Designing a minibinder for an archaeal Pcc1-like subunit

An arginine stands among the methionines and leucines of a helix in the target, a positive charge on a largely oily surface, with the edge of a beta sheet alongside. The target is the Pcc1-like subunit of the archaeal KEOPS complex, and the binder is a 78-residue miniprotein. All structures and binding outcomes here are computed predictions, not laboratory measurements.

Target sequence: MPTAVLSIDSGNAGTVASAIGPEARRDLLRTHVDVSLEDGKAVIRIEADDSSAMRAALNSYLECIMITENIDRITKGSK

Starting design: SPEESFTFSVPPGAKPLTEEEAEREAEERAKSFRLSPFTPEEALDLATEVGLTVARLSKLPGLPPLTITLTFTDPPPN

The binder's second helix lies along the target helix from Ser51 past Arg55 to Glu69, while its second strand pairs with the target strand from Thr3 to Asp9. Mutations are always in the binder. Each variant is made from, and compared with, the working design, meaning the best so far.

Q: What does T73I do at the end of the binder's pairing strand?

A: It is predicted to strengthen binding, and it is kept. Binder Ile73 retains the backbone hydrogen bond to target Thr3 and adds side-chain packing against Thr3 and Val5. Isoleucine suits a strand much as threonine does, and its larger nonpolar surface probably accounts for the gain.

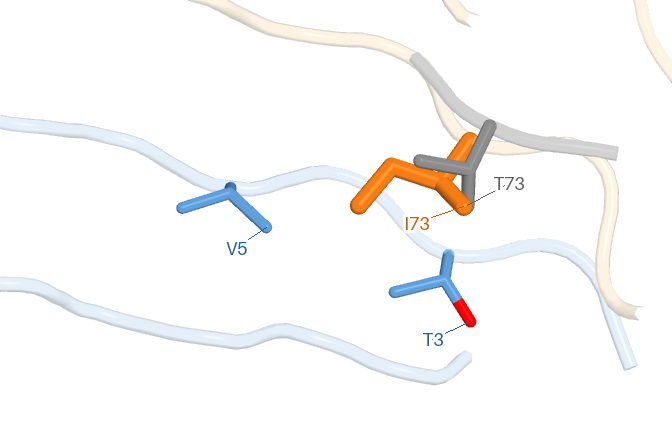
T73I beside target Thr3 and Val5, with the old side chain gray, the new one orange and the target blue. These views use one predicted model apiece and draw its polar contacts as dashes; the text follows the consensus of the predictions, so the two can differ.

Q: How do F38L and L60R fare, in the loops flanking the binder's second helix?

A: The pair scores far below the working design. Binder Leu38 still meets target Pro2 but trades Met54 for Ser51. Where binder Leu60 rested against target Asn70 and Arg73, arginine only grazes Asn70, and helix contacts with target Met66 and Glu69 are lost too. Repulsion from Arg73 is plausible, though neither mutation is isolated.

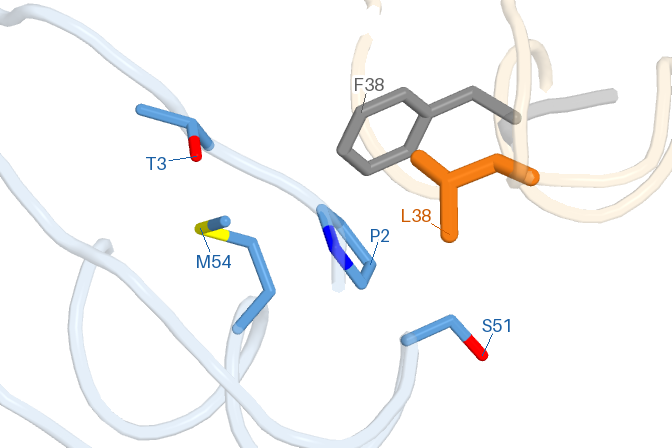
F38L with target Pro2, Thr3, Ser51 and Met54.

Q: What about T53N and L57Y in that helix, with T67S in the strand?

A: Predicted binding weakens sharply. Binder Asn53 gains a hydrogen bond to target Asn59 but leaves Met66, while binder Tyr57 and Ser67 keep their predecessors' contacts. Elsewhere, packing on target Arg73 and Leu6 is reduced. The new polar contact may be poor compensation for the lost packing.

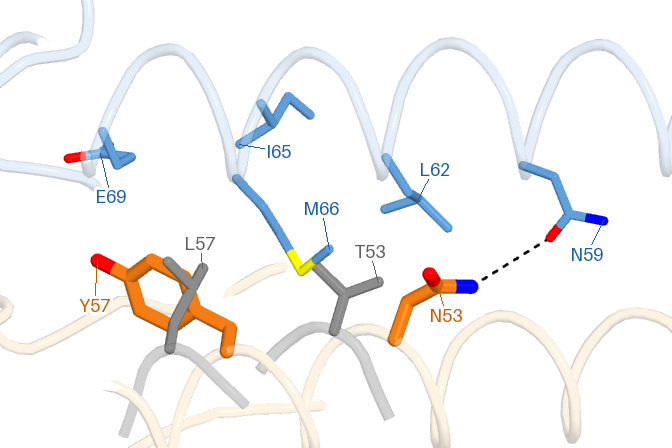
L57Y and T53N near target Asn59, Leu62, Met66 and Glu69.

Q: Suppose F38L comes with L60E and L70I?

A: This variant scores far lower, and it cannot be placed reliably on the target. The original side chains covered target Pro2 and Met54, Asn70 and Arg73, and Leu6 and Leu58, respectively. Both ends and the middle of the interface change together, so blame cannot be divided.

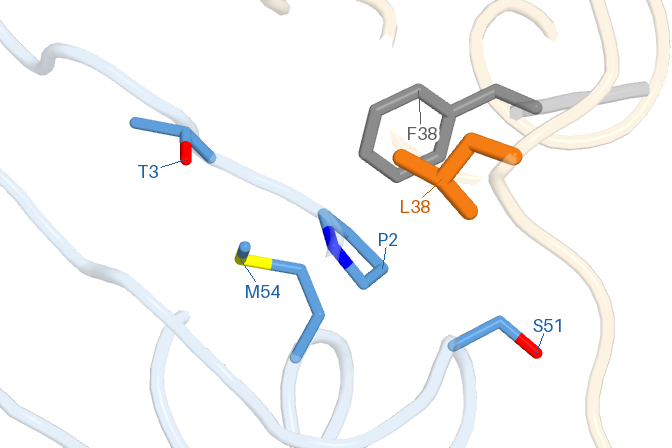
The F38L site and target Pro2, Thr3, Ser51 and Met54.

Q: What follows from E23I, in the binder's first helix?

A: It scores above the working design and is carried forward. Neither glutamate nor isoleucine makes a lasting target contact here, so the interface does not explain the result. An effect on the binder's own fold is one possibility.

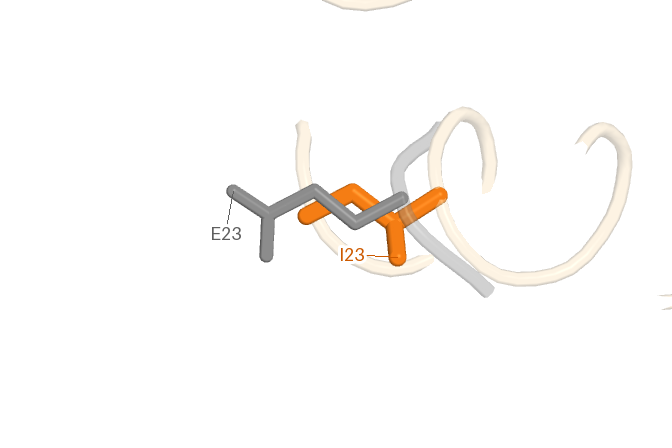
E23I, with no target residue close enough to be drawn.

Q: What happens when two leucines become isoleucines, in L57I and L66I?

A: Binding is predicted to weaken greatly, and the binder's position becomes uncertain. Binder Leu57 lay against target Met66 and Glu69, whereas binder Leu66, in the strand, only brushed the target. Isoleucine branches nearer the backbone and may fit the helix less well, but either mutation could be responsible.

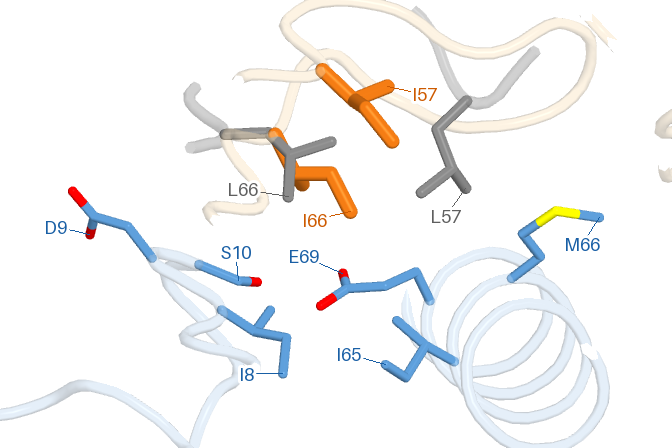
L66I and L57I with target Ile8, Ser10, Met66 and Glu69.

Q: And P65Y with F72M, near opposite ends of the pairing strand?

A: The variant falls far below the working design, with no dependable bound arrangement. Binder Pro65 only skimmed target Asp9 to Gly11, as binder Phe72 did target Thr3 and Ala4. Such light contacts do not explain the drop.

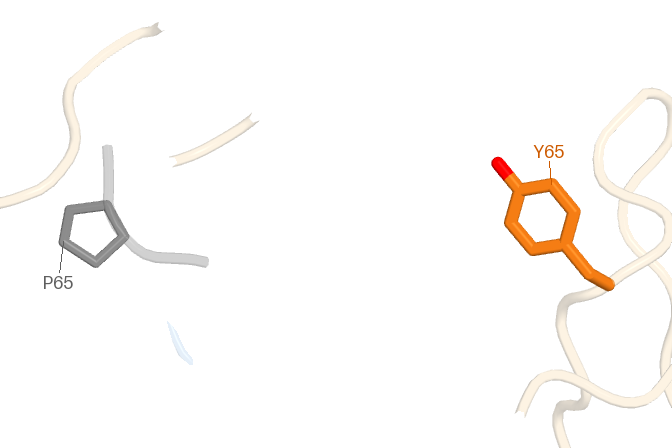
P65Y laid onto the earlier design's pose, with no target residue near enough to draw.

Q: How does E42N, early in the second helix, affect things?

A: It is predicted to weaken binding severely. Binder Glu42 sat against target Ser51, which asparagine hardly reaches. New contacts form with target Ser51, Arg55 and Leu58, but binder Pro37 leaves target Pro2, binder Phe38 leaves target Met54, and binder Asp45 loses its salt bridge to target Arg55. Glutamate's length or charge may keep this end of the interface aligned.

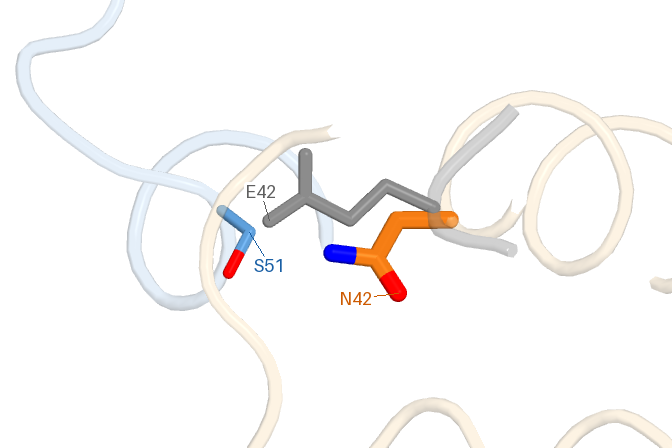
E42N next to target Ser51.

Q: What comes of L60T in the loop and T71Y in the strand?

A: Together they score below the working design. Binder Thr60 hydrogen-bonds to target Asn70 and still meets Arg73. Binder Tyr71 adds packing to its backbone bond with target Val5, and binder Leu63 reaches target Glu69. However, binder Leu70 loses target Leu58, a central contact that may outweigh these additions.

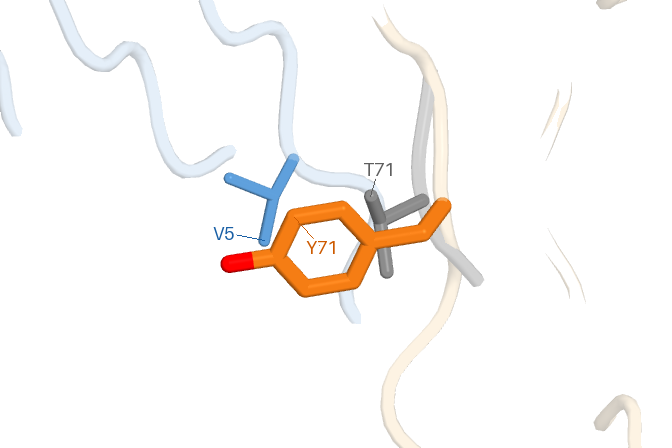
T71Y next to target Val5.

Q: What does L46W do in the second helix?

A: It scores about level, so leucine stays. Tryptophan touches the same target residues, Met54, Arg55 and Leu58, while binder Val50 loses target Leu6 and binder Ile73 loses target Val5. The site seems to accept extra bulk without rewarding it.

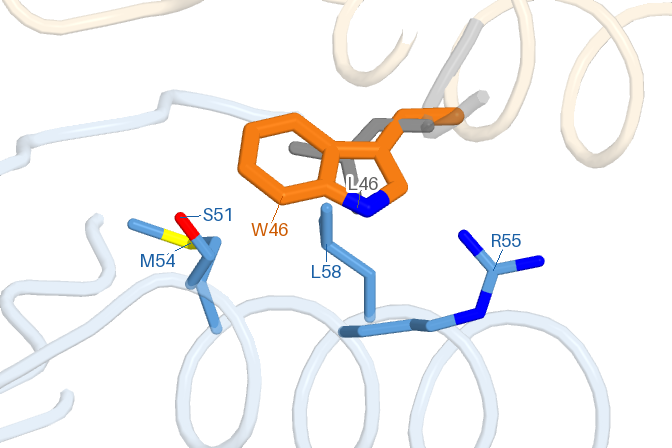
L46W with target Ser51, Met54, Arg55 and Leu58.

Q: How about P61D, in the loop after that helix?

A: Predicted binding is essentially unchanged, and the mutation is not kept. Binder Pro61 leaned on target Arg73, which aspartate scarcely contacts. Placing opposite charges near each other does not guarantee a salt bridge.

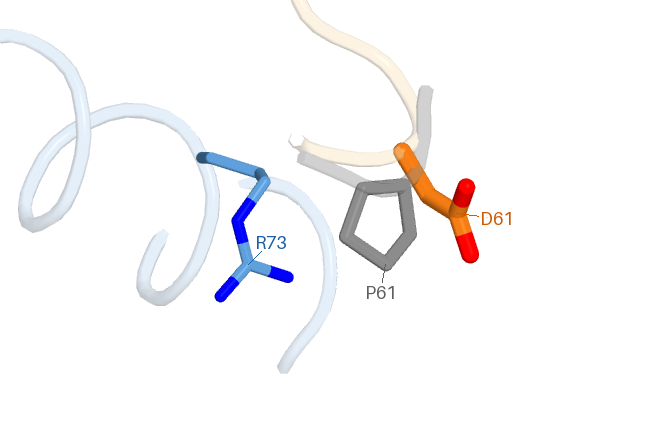
P61D next to target Arg73.

Q: Where do F38T, L60M and I73Q lead?

A: They score far below the working design, and no trustworthy complex emerges. Polar side chains replace the ring that covered target Pro2 and Met54 and the isoleucine that covered target Thr3 and Val5. Losing that nonpolar surface is a likely cause, though L60M may contribute.

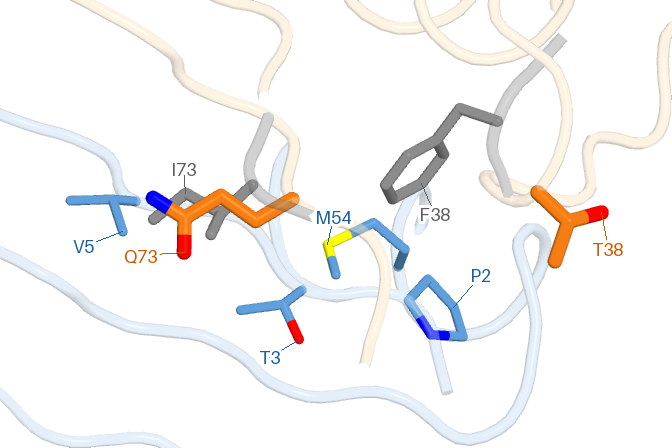
I73Q and F38T with target Pro2, Thr3, Val5 and Met54.

Q: What if F38Y is combined with L70R?

A: Binding is predicted to be much weaker, again without a reliable placement. Binder Leu70 nestled against target Leu6 and Leu58, where burying a charge should be costly. The effect of the added hydroxyl at binder position 38 cannot be separated out.

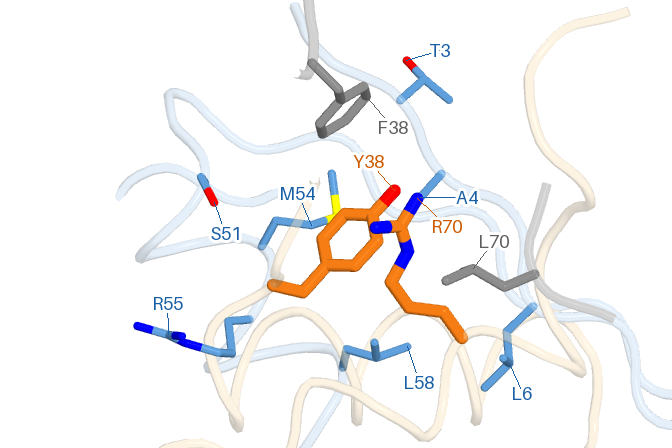
L70R and F38Y laid onto the earlier design's pose, near target Leu6, Met54, Arg55 and Leu58.

Q: How do the loop mutations L60Y and P64E fare?

A: They score above the working design, and both are adopted. Binder Tyr60 keeps leucine's contact with target Arg73 but not Asn70, and position 64 has no consistent target contact before or after. An aromatic ring can pair well with arginine, but the contacts do not show which mutation helps.

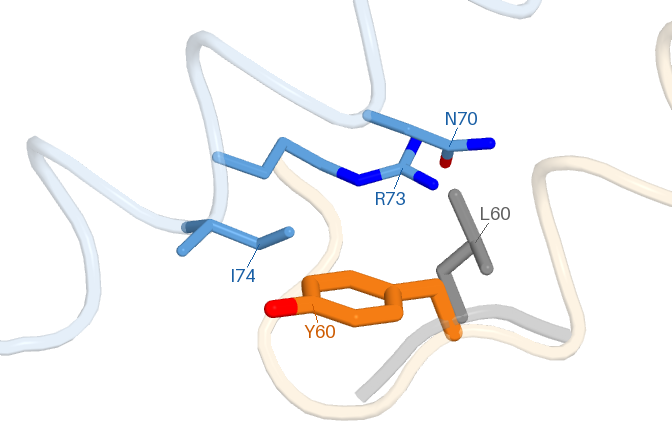
L60Y with target Asn70, Arg73 and Ile74.

Q: What about P12A, P37D and Y60L, all in loops?

A: The set is predicted to strengthen binding and becomes the working design. Binder Ala12 makes no steady contact, and binder Asp37 newly brushes target Met1 and Pro2. The restored Leu60 meets target Asn70 as well as Arg73. Binder Glu64 now forms a salt bridge with target Lys76, although binder Ile73 loses target Val5. The bridge may help, but no single mutation can be credited.

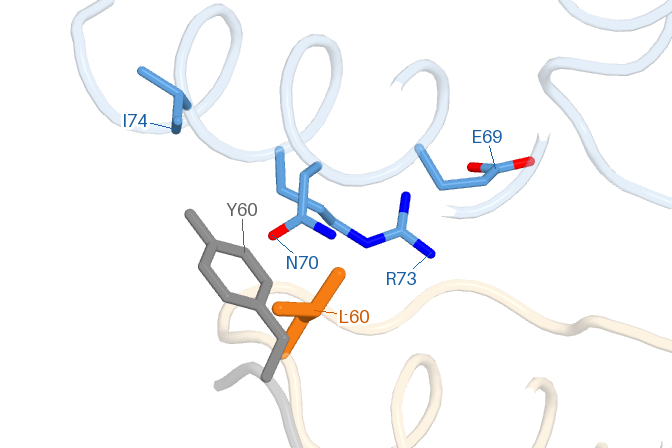
Y60L with target Glu69, Asn70, Arg73 and Ile74.

Q: What do F72L and I73E do at the strand's end?

A: They score below the working design. Binder Leu72 sits closer against target Ala4, and binder Glu73 keeps target Thr3 while adding a salt bridge to Arg45. The helix also picks up target Met54 and Asn59. Yet the bridge to target Lys76 disappears and binder Leu70 parts from target Leu58, losses that may exceed the gains.

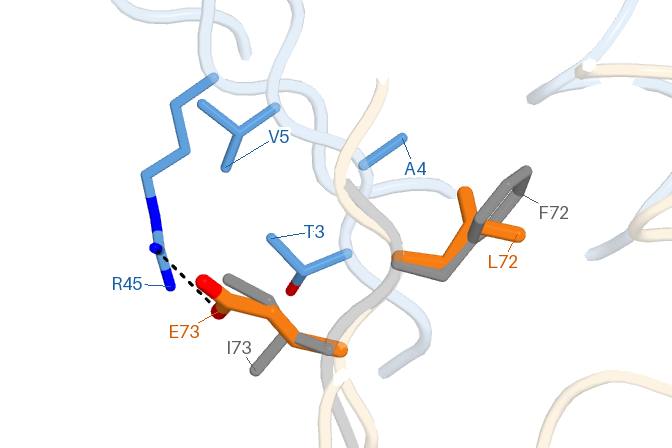
I73E and F72L with target Thr3, Ala4, Val5 and Arg45.

The best design overall carries P12A, E23I, P37D, P64E and T73I. It scores far above the start, and its interface is predicted with confidence.

Final design: SPEESFTFSVPAGAKPLTEEEAIREAEERAKSFRLSDFTPEEALDLATEVGLTVARLSKLPGLEPLTITLTFIDPPPN

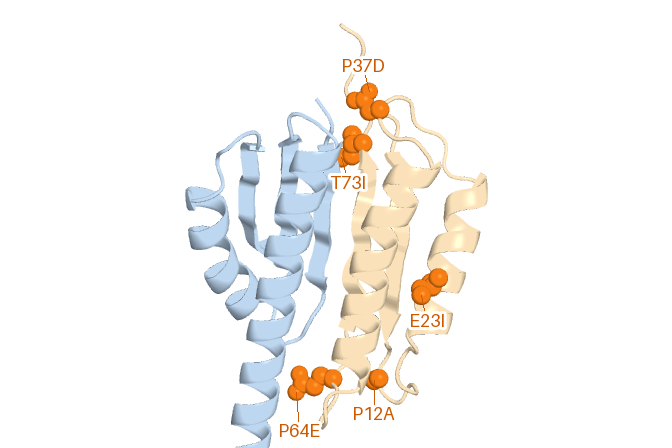
The final complex, with the target pale blue, the binder pale orange and side chains that differ from the start as orange spheres.

The predictions favor a binder that pairs a strand with the target's sheet and covers the neighboring helix. Binder positions 67, 69, 71 and 73 supply the backbone hydrogen bonds, with isoleucine preferred to threonine at 73. Nonpolar side chains at binder 46, 50, 68 and 70 cover target Leu6, Ile8, Leu58 and Leu62, while binder Thr53, Arg56 and Leu57 cover target Met66.

Around this core, the predictions favor phenylalanine at binder 38, glutamate at 42, leucine or tyrosine at 60, and acidic residues at 45 and 64 facing target Arg55 and Lys76. They disfavor asparagine at 42 and, on the evidence of combined mutations only, charge at 60 or 70 and replacements of binder Phe38 or Leu57. They also argue against gaining peripheral contacts at the expense of binder Leu70's packing against target Leu58.